# Mutating an antibody against an arginine-rich face of a bacterial transcriptional regulator

At the center of this site stood an arginine, projecting from a target helix into the aromatic side chains of an antibody. The target was a bacterial transcriptional regulator, and the binder was an Fv.

The target sequence: MKYQSIYNRLRRIEGQIRGIEEMVSKERSEADIVIQLEAVKSSVASTITSLFESSIKAESGRGKAESDKKMVQIEEEKLESLLKMIKKS

The starting design: VH: EVQLVESGGGLVQPGGSLRLSCAASGFTLSDHGIHWVRQAPGKGLEWVAVIWLKDSITAYADSVKGRFTISADTSKNTAYLQMNSLRAEDTAVYYCARDDVYRSYSIDYWGQGTLVTVSS VL: DIQMTQSPSSLSASVGDRVTITCRASQDIINFLAWYQQKPGKAPKLLIYSMGLLQSGVPSRFSGSGSGTDFTLTISSLQPEDFATYYCQQYDDDPYTFGQGTKVEIK

Predicted structure:
């Protein structure tokens, strides 16, 4: 599967969310619930970054396909800046 | 009550084969994952393999890839570990353990273990 | 593969002591970190999952903290039943590796 590691990460995020549902139903403290919600948020952000990095590295690894496909050129610095901003948002 | 009972361990010569069973009760195997984790005598825990039955996804440690196969029979609520081309370093207590993918994706219940000894 | 390094490998402590065990991951695992307790001749038992969430039935003297690559298990006031070996495990990506263990012994 092309996105096996992303798929596996999404399954873990699903488990985190179900764990939080149980915390809510058992009326756990708001502080504990928020800590786990922030972990879910971080997991989603990391997944987004990994997906972009994987896509960009795959195209860079091909290296020779510039004339064969309709491609948008982007400077490496701009791309890295965008990815960093997404990871930190 | 969640229970996992391993069986099928024993003494086997190098190059031999053995099939371990993990009988599950108190939950439906097809809704969870099953891990195999081993522990050599006097050593730490080593993750071996997992199967997630809903998705038919498996994964293996590098040390066992190509030699071990994890599988399950949902009609018997039982998981299996087929071990081929066994080596002395495969000697360990083998635990099966439930993966609670619905709550935290952590191993929440372990069996008691079954001993596999690979020796001439 | 994600390598998990525990320290110390063993420690001696007295009942009532505060005990701290650390676990370092070779890459960022966010909070996909579990702690297990194992007594001789017994199967491991889950203590903490998601870095800081206590499993049902685990005493509140156990706590987990950390993030990213550095994680800590703390026992606030060690009890006689807490002398055991403790393992961390990452479950961010396969293979789902364990630390080498930390043995907690009576001083």
């Amino acid at each position: 599967m092309k996105y096996q590691s992303i798929y596996n990460r999404l399954r873990r995020i699903e488990g985190q969310i179900r764990g939080i549902e149980e915390m809510v139903s058992k009326e756990r403290s708001e502080a504990d619930i928020v800590i786990q919600l922030e972990a879910v948020k971080s997991s989603v952000a990391s997944t987004i970054t990994s997906l972009f990095e994987s896509s960009i590295k795959a195209e860079s690894g091909r290296g020779k396909a510039e004339s064969d496909k309709k491609m948008v050129q982007i400077e490496e610095e701009k791309l890295e800046s965008l990815l960093k901003m997404i990871k930190k948002s | 009550e969640v229970q996992l009972v391993e069986s099928g361990g024993g003494l086997v010569q190098p190059g031999g084969s053995l099939r371990l069973s993990c009988a599950a009760s108190g939950f439906t195997l097809s809704d969870h994952g099953i891990h195999w984790v081993r522990q050599a005598p006097g050593k730490g825990l080593e993750w071996v393999a997992v199967i997630w039955l809903k998705d038919s996804i498996t994964a293996y440690a590098d040390s066992v890839k190509g030699r071990f196969t994890i599988s399950a029979d949902t009609s018997k609520n039982t998981a299996y570990l087929q071990m081929n081309s066994l080596r002395a370093e495969d000697t360990a207590v083998y635990y099966c353990a439930r993966d609670d993918v619905y709550r935290s994706y952590s191993i929440d219940y372990w069996g008691q273990g079954t001993l596999v000894t690979v020796s001439s | 593969d994600i390598q998990m390094t525990q320290s110390p490998s063993s420690l001696s402590a007295s009942v009532g002591d505060r005990v701290t065990i650390t676990c370092r991951a070779s890459q960022d695992i966010i909070n996909f970190l579990a702690w297990y307790q194992q007594k001789p001749g017994k199967a491991p038992k889950l203590l903490i999952y998601s870095m800081g969430l206590l499993q049902s039935g685990v005493p509140s003297r156990f706590s987990g903290s950390g993030s990213g690559t550095d994680f800590t298990l703390t026992i606030s006031s060690l009890q006689p039943e807490d002398f055991a070996t403790y393992y961390c495990q990452q479950y961010d990506d396969d293979p789902y590796t364990f630390g080498q263990g930390t043995k907690v012994e009576i001083k």

All structures and binding outcomes here came from computation, not from measurement. Antibody residues carry H: for the heavy chain or L: for the light, target residues have no prefix, and numbering is sequential along each chain.

That arginine was R12, surrounded by H:Y105, L:F32, L:Y91 and L:Y96. Elsewhere, CDR-H2 covered Y7 and R11, while CDR-L1 and CDR-L2 reached the stretch from Q36 to S43. Each mutant was made from, and compared with, the best design so far, the incumbent.

## H:I57H, H:S104T and L:L53Q

Together, H:I57H, H:S104T and L:L53Q were predicted to be deleterious. H:I57 had rested against Y7, L:L53 against M23 and Q36, and H:S104 had grazed G15. Making the two hydrophobic residues polar may have cost packing, but the mutant could not be placed reliably enough to tell.

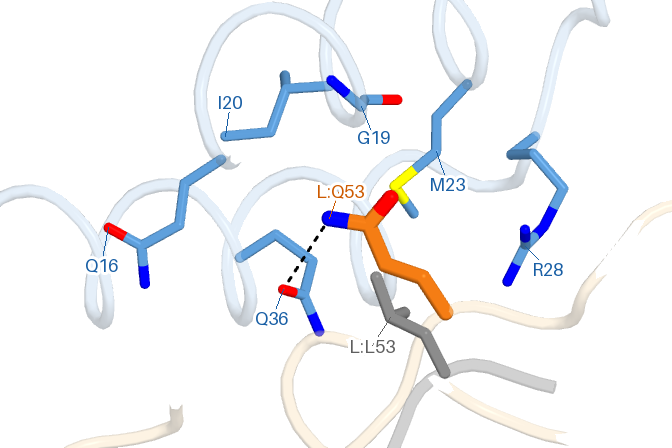
L:L53Q, with the old side chain in gray, the new in orange, and target residues including M23 and Q36 in blue. Throughout, dashed lines are the polar contacts of just the one model drawn; only those that persist from model to model count as bonds in the text.

## L:D92E

L:D92E was predicted to be neutral, and the starting design stayed. Aspartate and glutamate both formed a salt bridge with R9, so the extra methylene apparently mattered little.

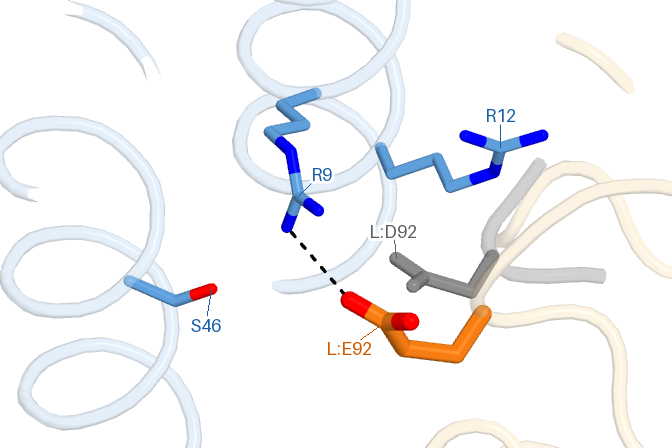
L:D92E beside R9, R12 and S46.

## H:L29I, H:V101D and L:D92F

The mutant carrying H:L29I, H:V101D and L:D92F was predicted to bind more tightly and became the incumbent. Where valine had only brushed R11 and G15, H:D101 lay against R18 in a salt bridge. L:F92 gave up the charge pairing with R9, instead packing on it and making backbone hydrogen bonds with R9 and R12. In addition, L:D94 paired with R12 and H:Y105 settled onto G15.

H:I29 made no lasting contact. The other two mutations thus seemed likelier contributors, though neither was tested alone.

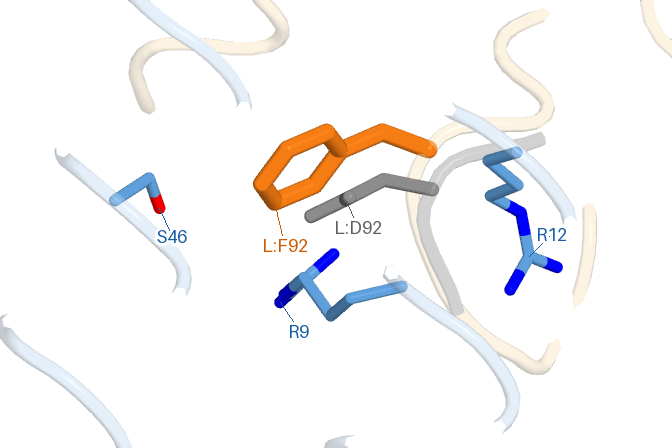
L:D92F with R9, R12 and S46.

## H:I57L, H:S104T and H:Y105T

The calculation disfavored H:I57L with H:S104T and H:Y105T. Leucine preserved the contact with Y7. H:T104 leaned on G15, whereas serine in the incumbent had hydrogen-bonded to its backbone. H:T105 touched R12 but lacked tyrosine's packing on R11 and G15 and its hydrogen bond to E14. The L:D94 salt bridge also disappeared, suggesting a disturbance that spread beyond CDR-H3.

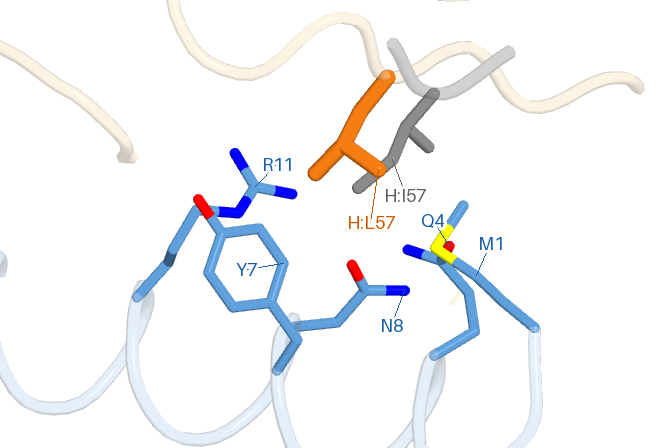
H:I57L near Q4, Y7, N8 and R11.

## L:F32Y, L:S50H and L:G52E

The combination of L:F32Y, L:S50H and L:G52E was inferior by the score. L:Y32 added hydrogen bonds to Q16 and S43, and L:E52 reached I35, but L:H50 lost the backbone hydrogen bond with Q36. In the heavy chain, H:R103 released its salt bridge with E22 and H:S104 its bond to G15. Those losses may have outweighed the local gains.

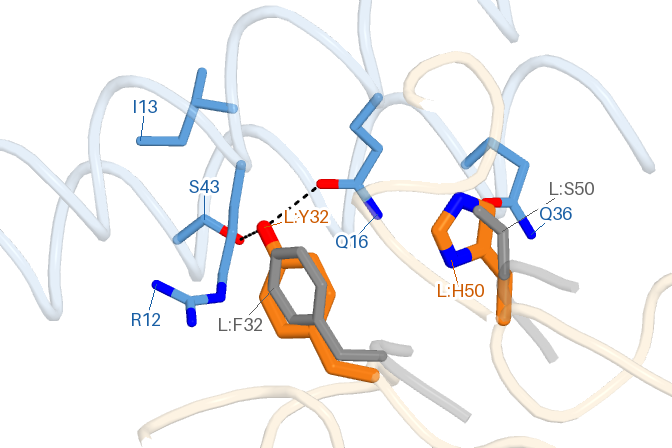
L:F32Y and L:S50H among R12, Q16, Q36 and S43.

## H:S104N, L:N31I and L:L53K

H:S104N, L:N31I and L:L53K were jointly computed to be highly unfavorable. No trustworthy pose emerged, leaving only the old contacts as clues. An isoleucine side chain could not reproduce the hydrogen bonds of L:N31 to Q16 and Q36, lysine brought charge where leucine had met M23, and asparagine may have crowded G15.

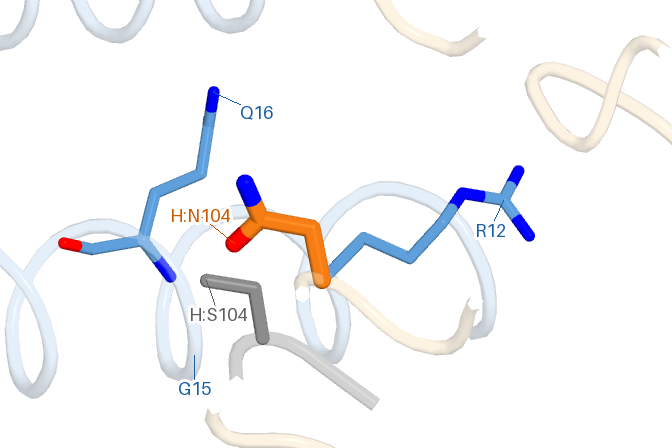
H:S104N alongside R12, G15 and Q16.

## L:F32W

With L:F32W alone, the antibody was predicted to bind more weakly. Tryptophan kept the packing on R12 and Q16 and added a hydrogen bond to S43, while L:Y96 gained packing on R12. These contacts did not explain the decline.

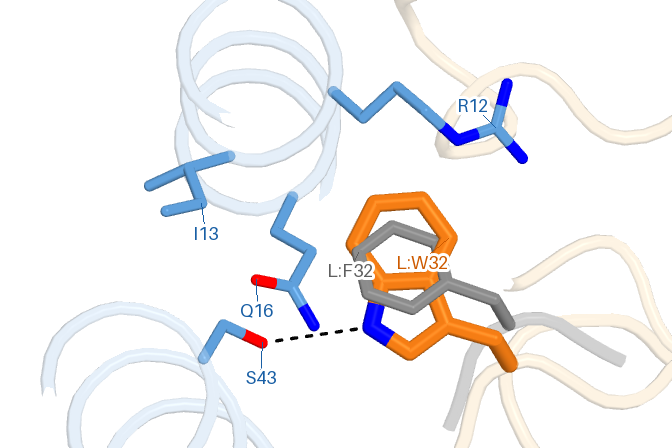
L:F32W with R12, I13, Q16 and S43.

## H:S104D

The single mutation H:S104D was predicted to be deleterious. Serine's hydroxyl can donate a hydrogen bond, which a carboxylate cannot, and the bond to the G15 backbone vanished. So did the salt bridges from H:D101 to R18 and H:R103 to E22. The small, neutral serine may have helped seat the whole loop.

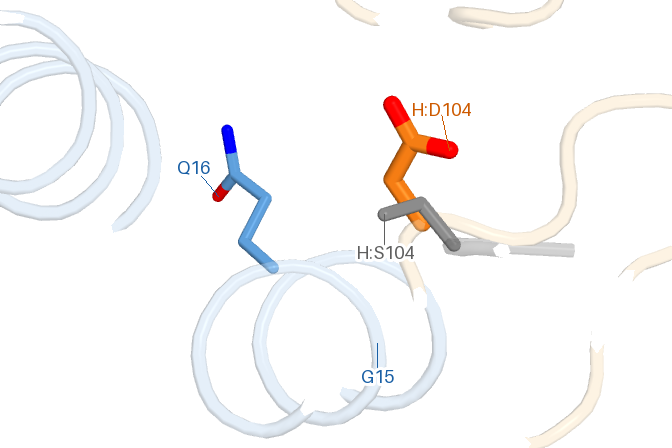
H:S104D next to G15 and Q16.

## H:W52F, H:Y105F and L:I30F

Introducing H:W52F, H:Y105F and L:I30F was strongly disfavored by the calculation, and the resulting pose was uncertain. The mutations shrank the H:W52 ring against R11, removed the hydroxyl of H:Y105, which had bonded to E14, and enlarged L:I30 where it had fitted against A39, S42 and S43. Any of these could have been responsible.

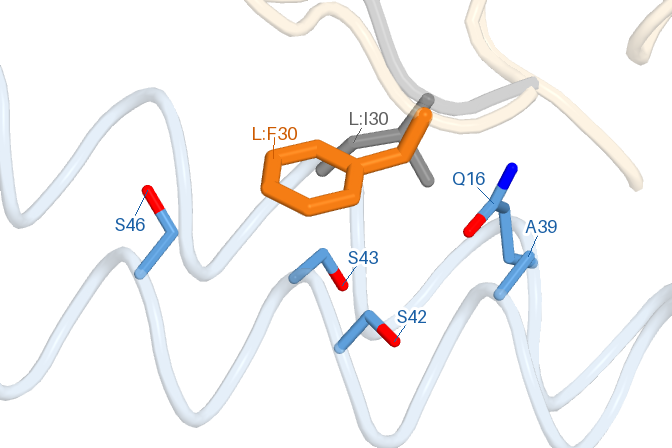
L:I30F facing A39, S42, S43 and S46.

## L:Y96R

L:Y96R was superior by the score and was carried forward. Tyrosine had hydrogen-bonded to R12, whereas arginine put another positive charge near it. That would ordinarily suggest repulsion, so although the gain belonged to this one mutation, the contacts offered no reason for it.

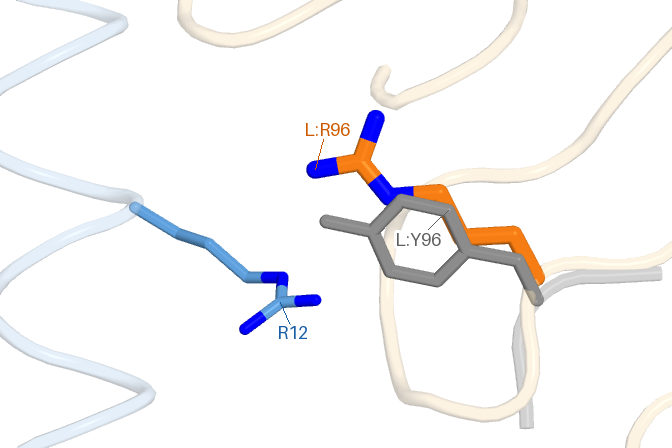
L:Y96R beside R12.

## H:Y102R

On its own, H:Y102R was computed to be unfavorable. Tyrosine had lain against R18, but arginine only skimmed R18 and G15. H:D101 also lost its hold on R18, and H:W52 came away from R11. A positive charge near R18 with no acidic partner may have displaced the loop.

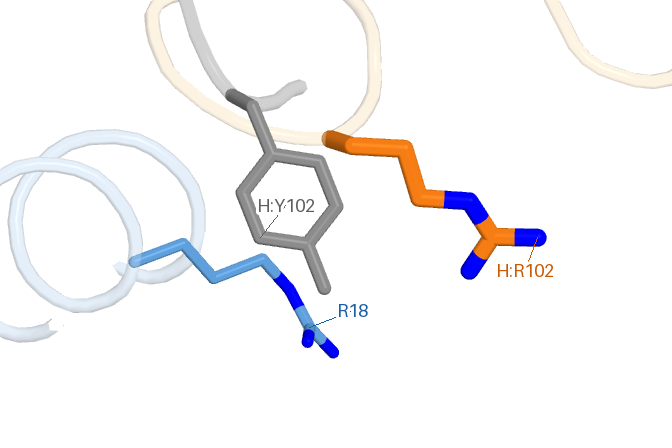
H:Y102R near R18, with the old binder laid onto the new pose.

## H:Y102R, L:S50T and L:G52T

Combining H:Y102R with L:S50T and L:G52T gave a mutant predicted to bind far more weakly. H:R102 made a backbone hydrogen bond with R18, yet the H:D101 salt bridge and the H:W52 packing were again lost. At Q36, L:T52 gained a hydrogen bond while L:T50 lost the backbone bond that serine had made, perhaps because a branched side chain fitted poorly there.

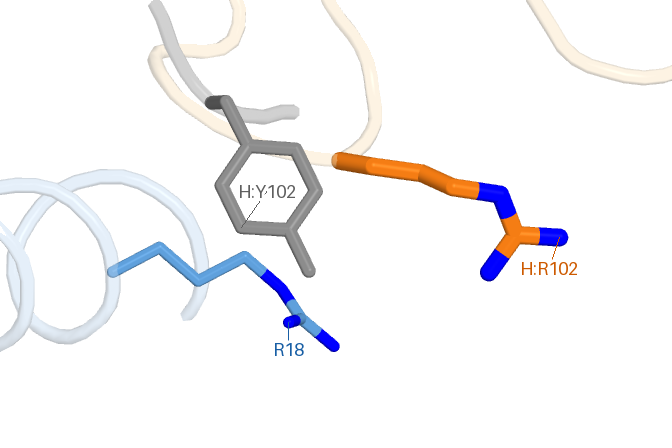
H:Y102R and R18, with the old binder superimposed on this mutant's pose.

## H:Y102R, L:S50T and L:R96Y

H:Y102R and L:S50T with the reversion L:R96Y were far inferior by the score. L:Y96 recovered its hydrogen bond to R12, but H:R102 and L:T50 made only glancing contacts. The H:R103 salt bridge with E22, the H:Y105 bond to E14 and the L:L53 packing on Q36 all disappeared. Undoing an earlier gain probably added to the cost.

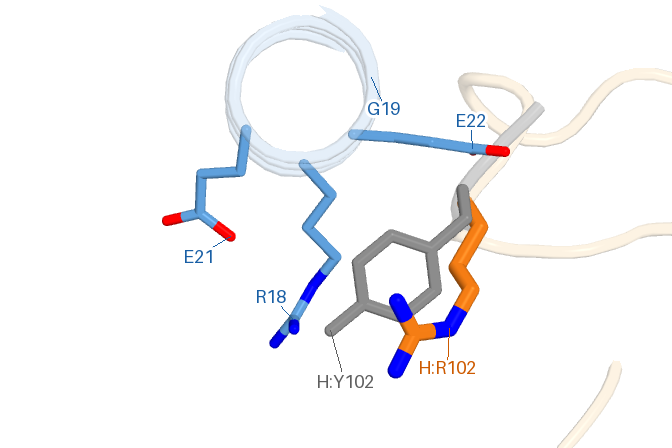
H:Y102R with R18, G19, E21 and E22.

## H:S56D, H:T58K and L:F92D

The set H:S56D, H:T58K and L:F92D was predicted to be severely deleterious. Neither heavy-chain position held the target before or after. L:D92 regained its salt bridge with R9 at the expense of phenylalanine's packing and backbone bonds, while H:D101 lost R18 and H:S104 its bond to G15. This was consistent with a preference for the ring, without isolating it.

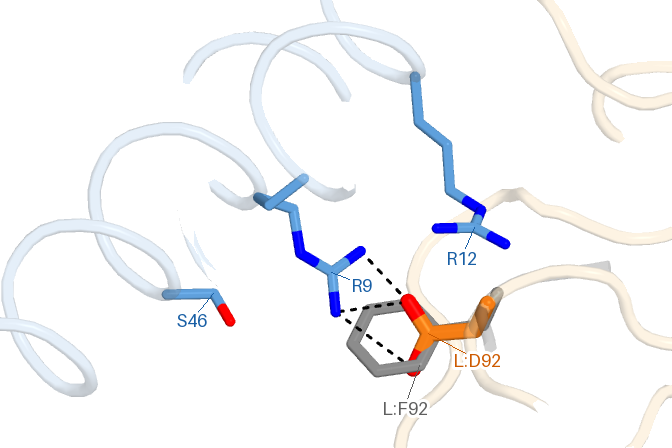
L:F92D alongside R9, R12 and S46.

## H:Y102R, H:S104G and L:I30V

The calculation heavily disfavored H:Y102R with H:S104G and L:I30V. Arginine abandoned the packing on R18 and merely grazed G19 and E22. Glycine lacked serine's hydrogen bond to G15, and the shorter valine kept A39 and S42 but no longer reached S43. These losses plausibly accumulated.

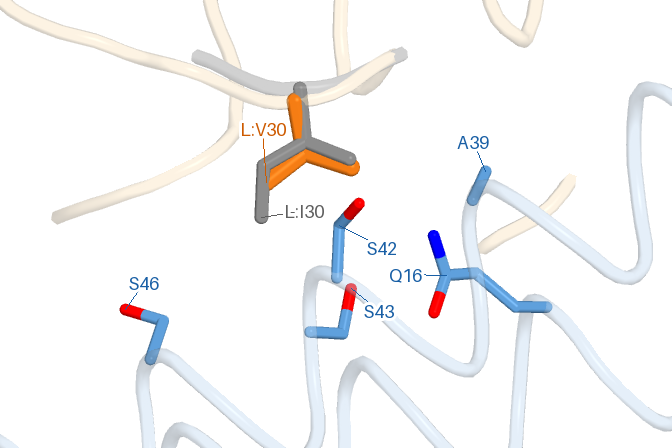
L:I30V near A39, S42, S43 and S46.

## H:Y102R, L:G52T and L:Y91S

Together, H:Y102R, L:G52T and L:Y91S were predicted to be beneficial, and all three were kept. Here H:R102 lay along R18 and G19 and formed a salt bridge with E22, which may have offset the like charge of R18. L:T52 hydrogen-bonded to Q36, L:L53 reached D32, and L:S91 retained the backbone bond with R12. CDR-H3 also traded contacts: H:D101 gained G15, H:S104 lost its bond there, and H:Y105 exchanged E14 and G15 for R12.

H:Y102R and L:G52T had fared badly alongside L:S50T. Keeping L:S50, removing the L:Y91 ring, or both may therefore have let the arginine settle, but no single mutation could take the credit.

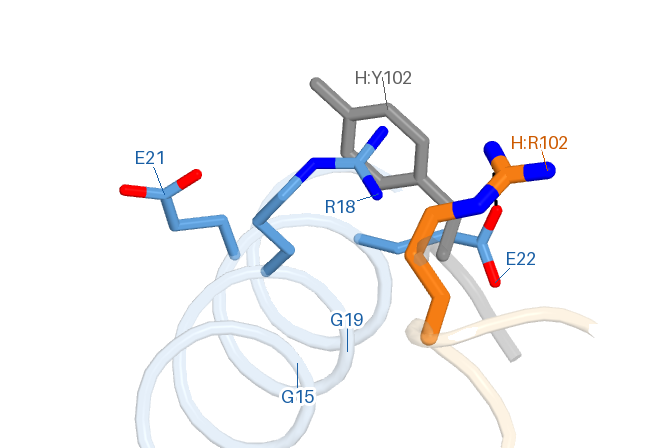
H:Y102R among G15, R18, G19 and E22.

## The design with its accumulated mutations

This last incumbent was the best overall and was predicted to bind far more tightly than the start, with a confidently modelled interface. It carried H:L29I, H:V101D, H:Y102R, L:G52T, L:Y91S, L:D92F and L:Y96R.

Its sequence: VH: EVQLVESGGGLVQPGGSLRLSCAASGFTISDHGIHWVRQAPGKGLEWVAVIWLKDSITAYADSVKGRFTISADTSKNTAYLQMNSLRAEDTAVYYCARDDDRRSYSIDYWGQGTLVTVSS VL: DIQMTQSPSSLSASVGDRVTITCRASQDIINFLAWYQQKPGKAPKLLIYSMTLLQSGVPSRFSGSGSGTDFTLTISSLQPEDFATYYCQQSFDDPRTFGQGTKVEIK

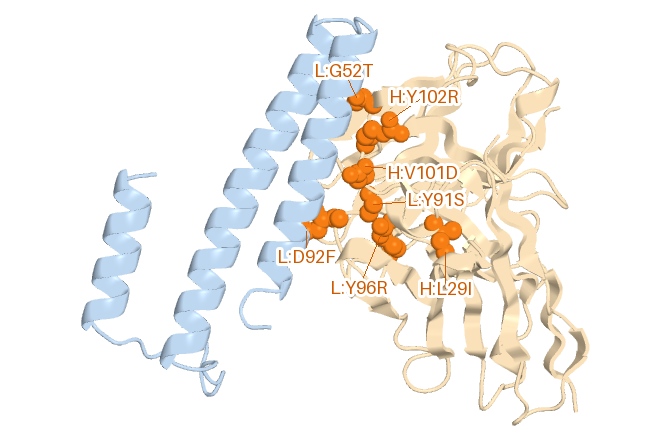
The whole final complex, with the target pale blue, the binder pale orange, and side chains that differ from the start as orange spheres.

## What the predictions favored

Around the target's arginines, the predictions favored a mixture of rings and acids. H:W52, H:D55 and H:I57 covered R11 and Y7. L:F32, H:Y105 and L:D94 met R12, supported by backbone bonds from L:S91 and L:F92, and the better designs faced R9 with phenylalanine rather than an acid. Arginine was preferred to tyrosine at L:96 for reasons that remained unclear.

Farther along, they favored complementary charges, with H:D101 opposite R18 and H:R103 opposite E22. H:R102 belonged to an improved design only when it too paired with E22. Around Q36, the best design used small polar residues, L:N31, L:S50 and L:T52, flanked by the aliphatic L:I30 and L:L53.

The predictions argued directly against tryptophan at L:32 and aspartate at H:104. More tentatively, since the evidence came from combined mutations, they discouraged other replacements of H:S104, larger residues at L:50, polar ones at L:53, and the loss of H:Y105. Every mutant seen to break the salt bridge between H:D101 and R18 was disfavored.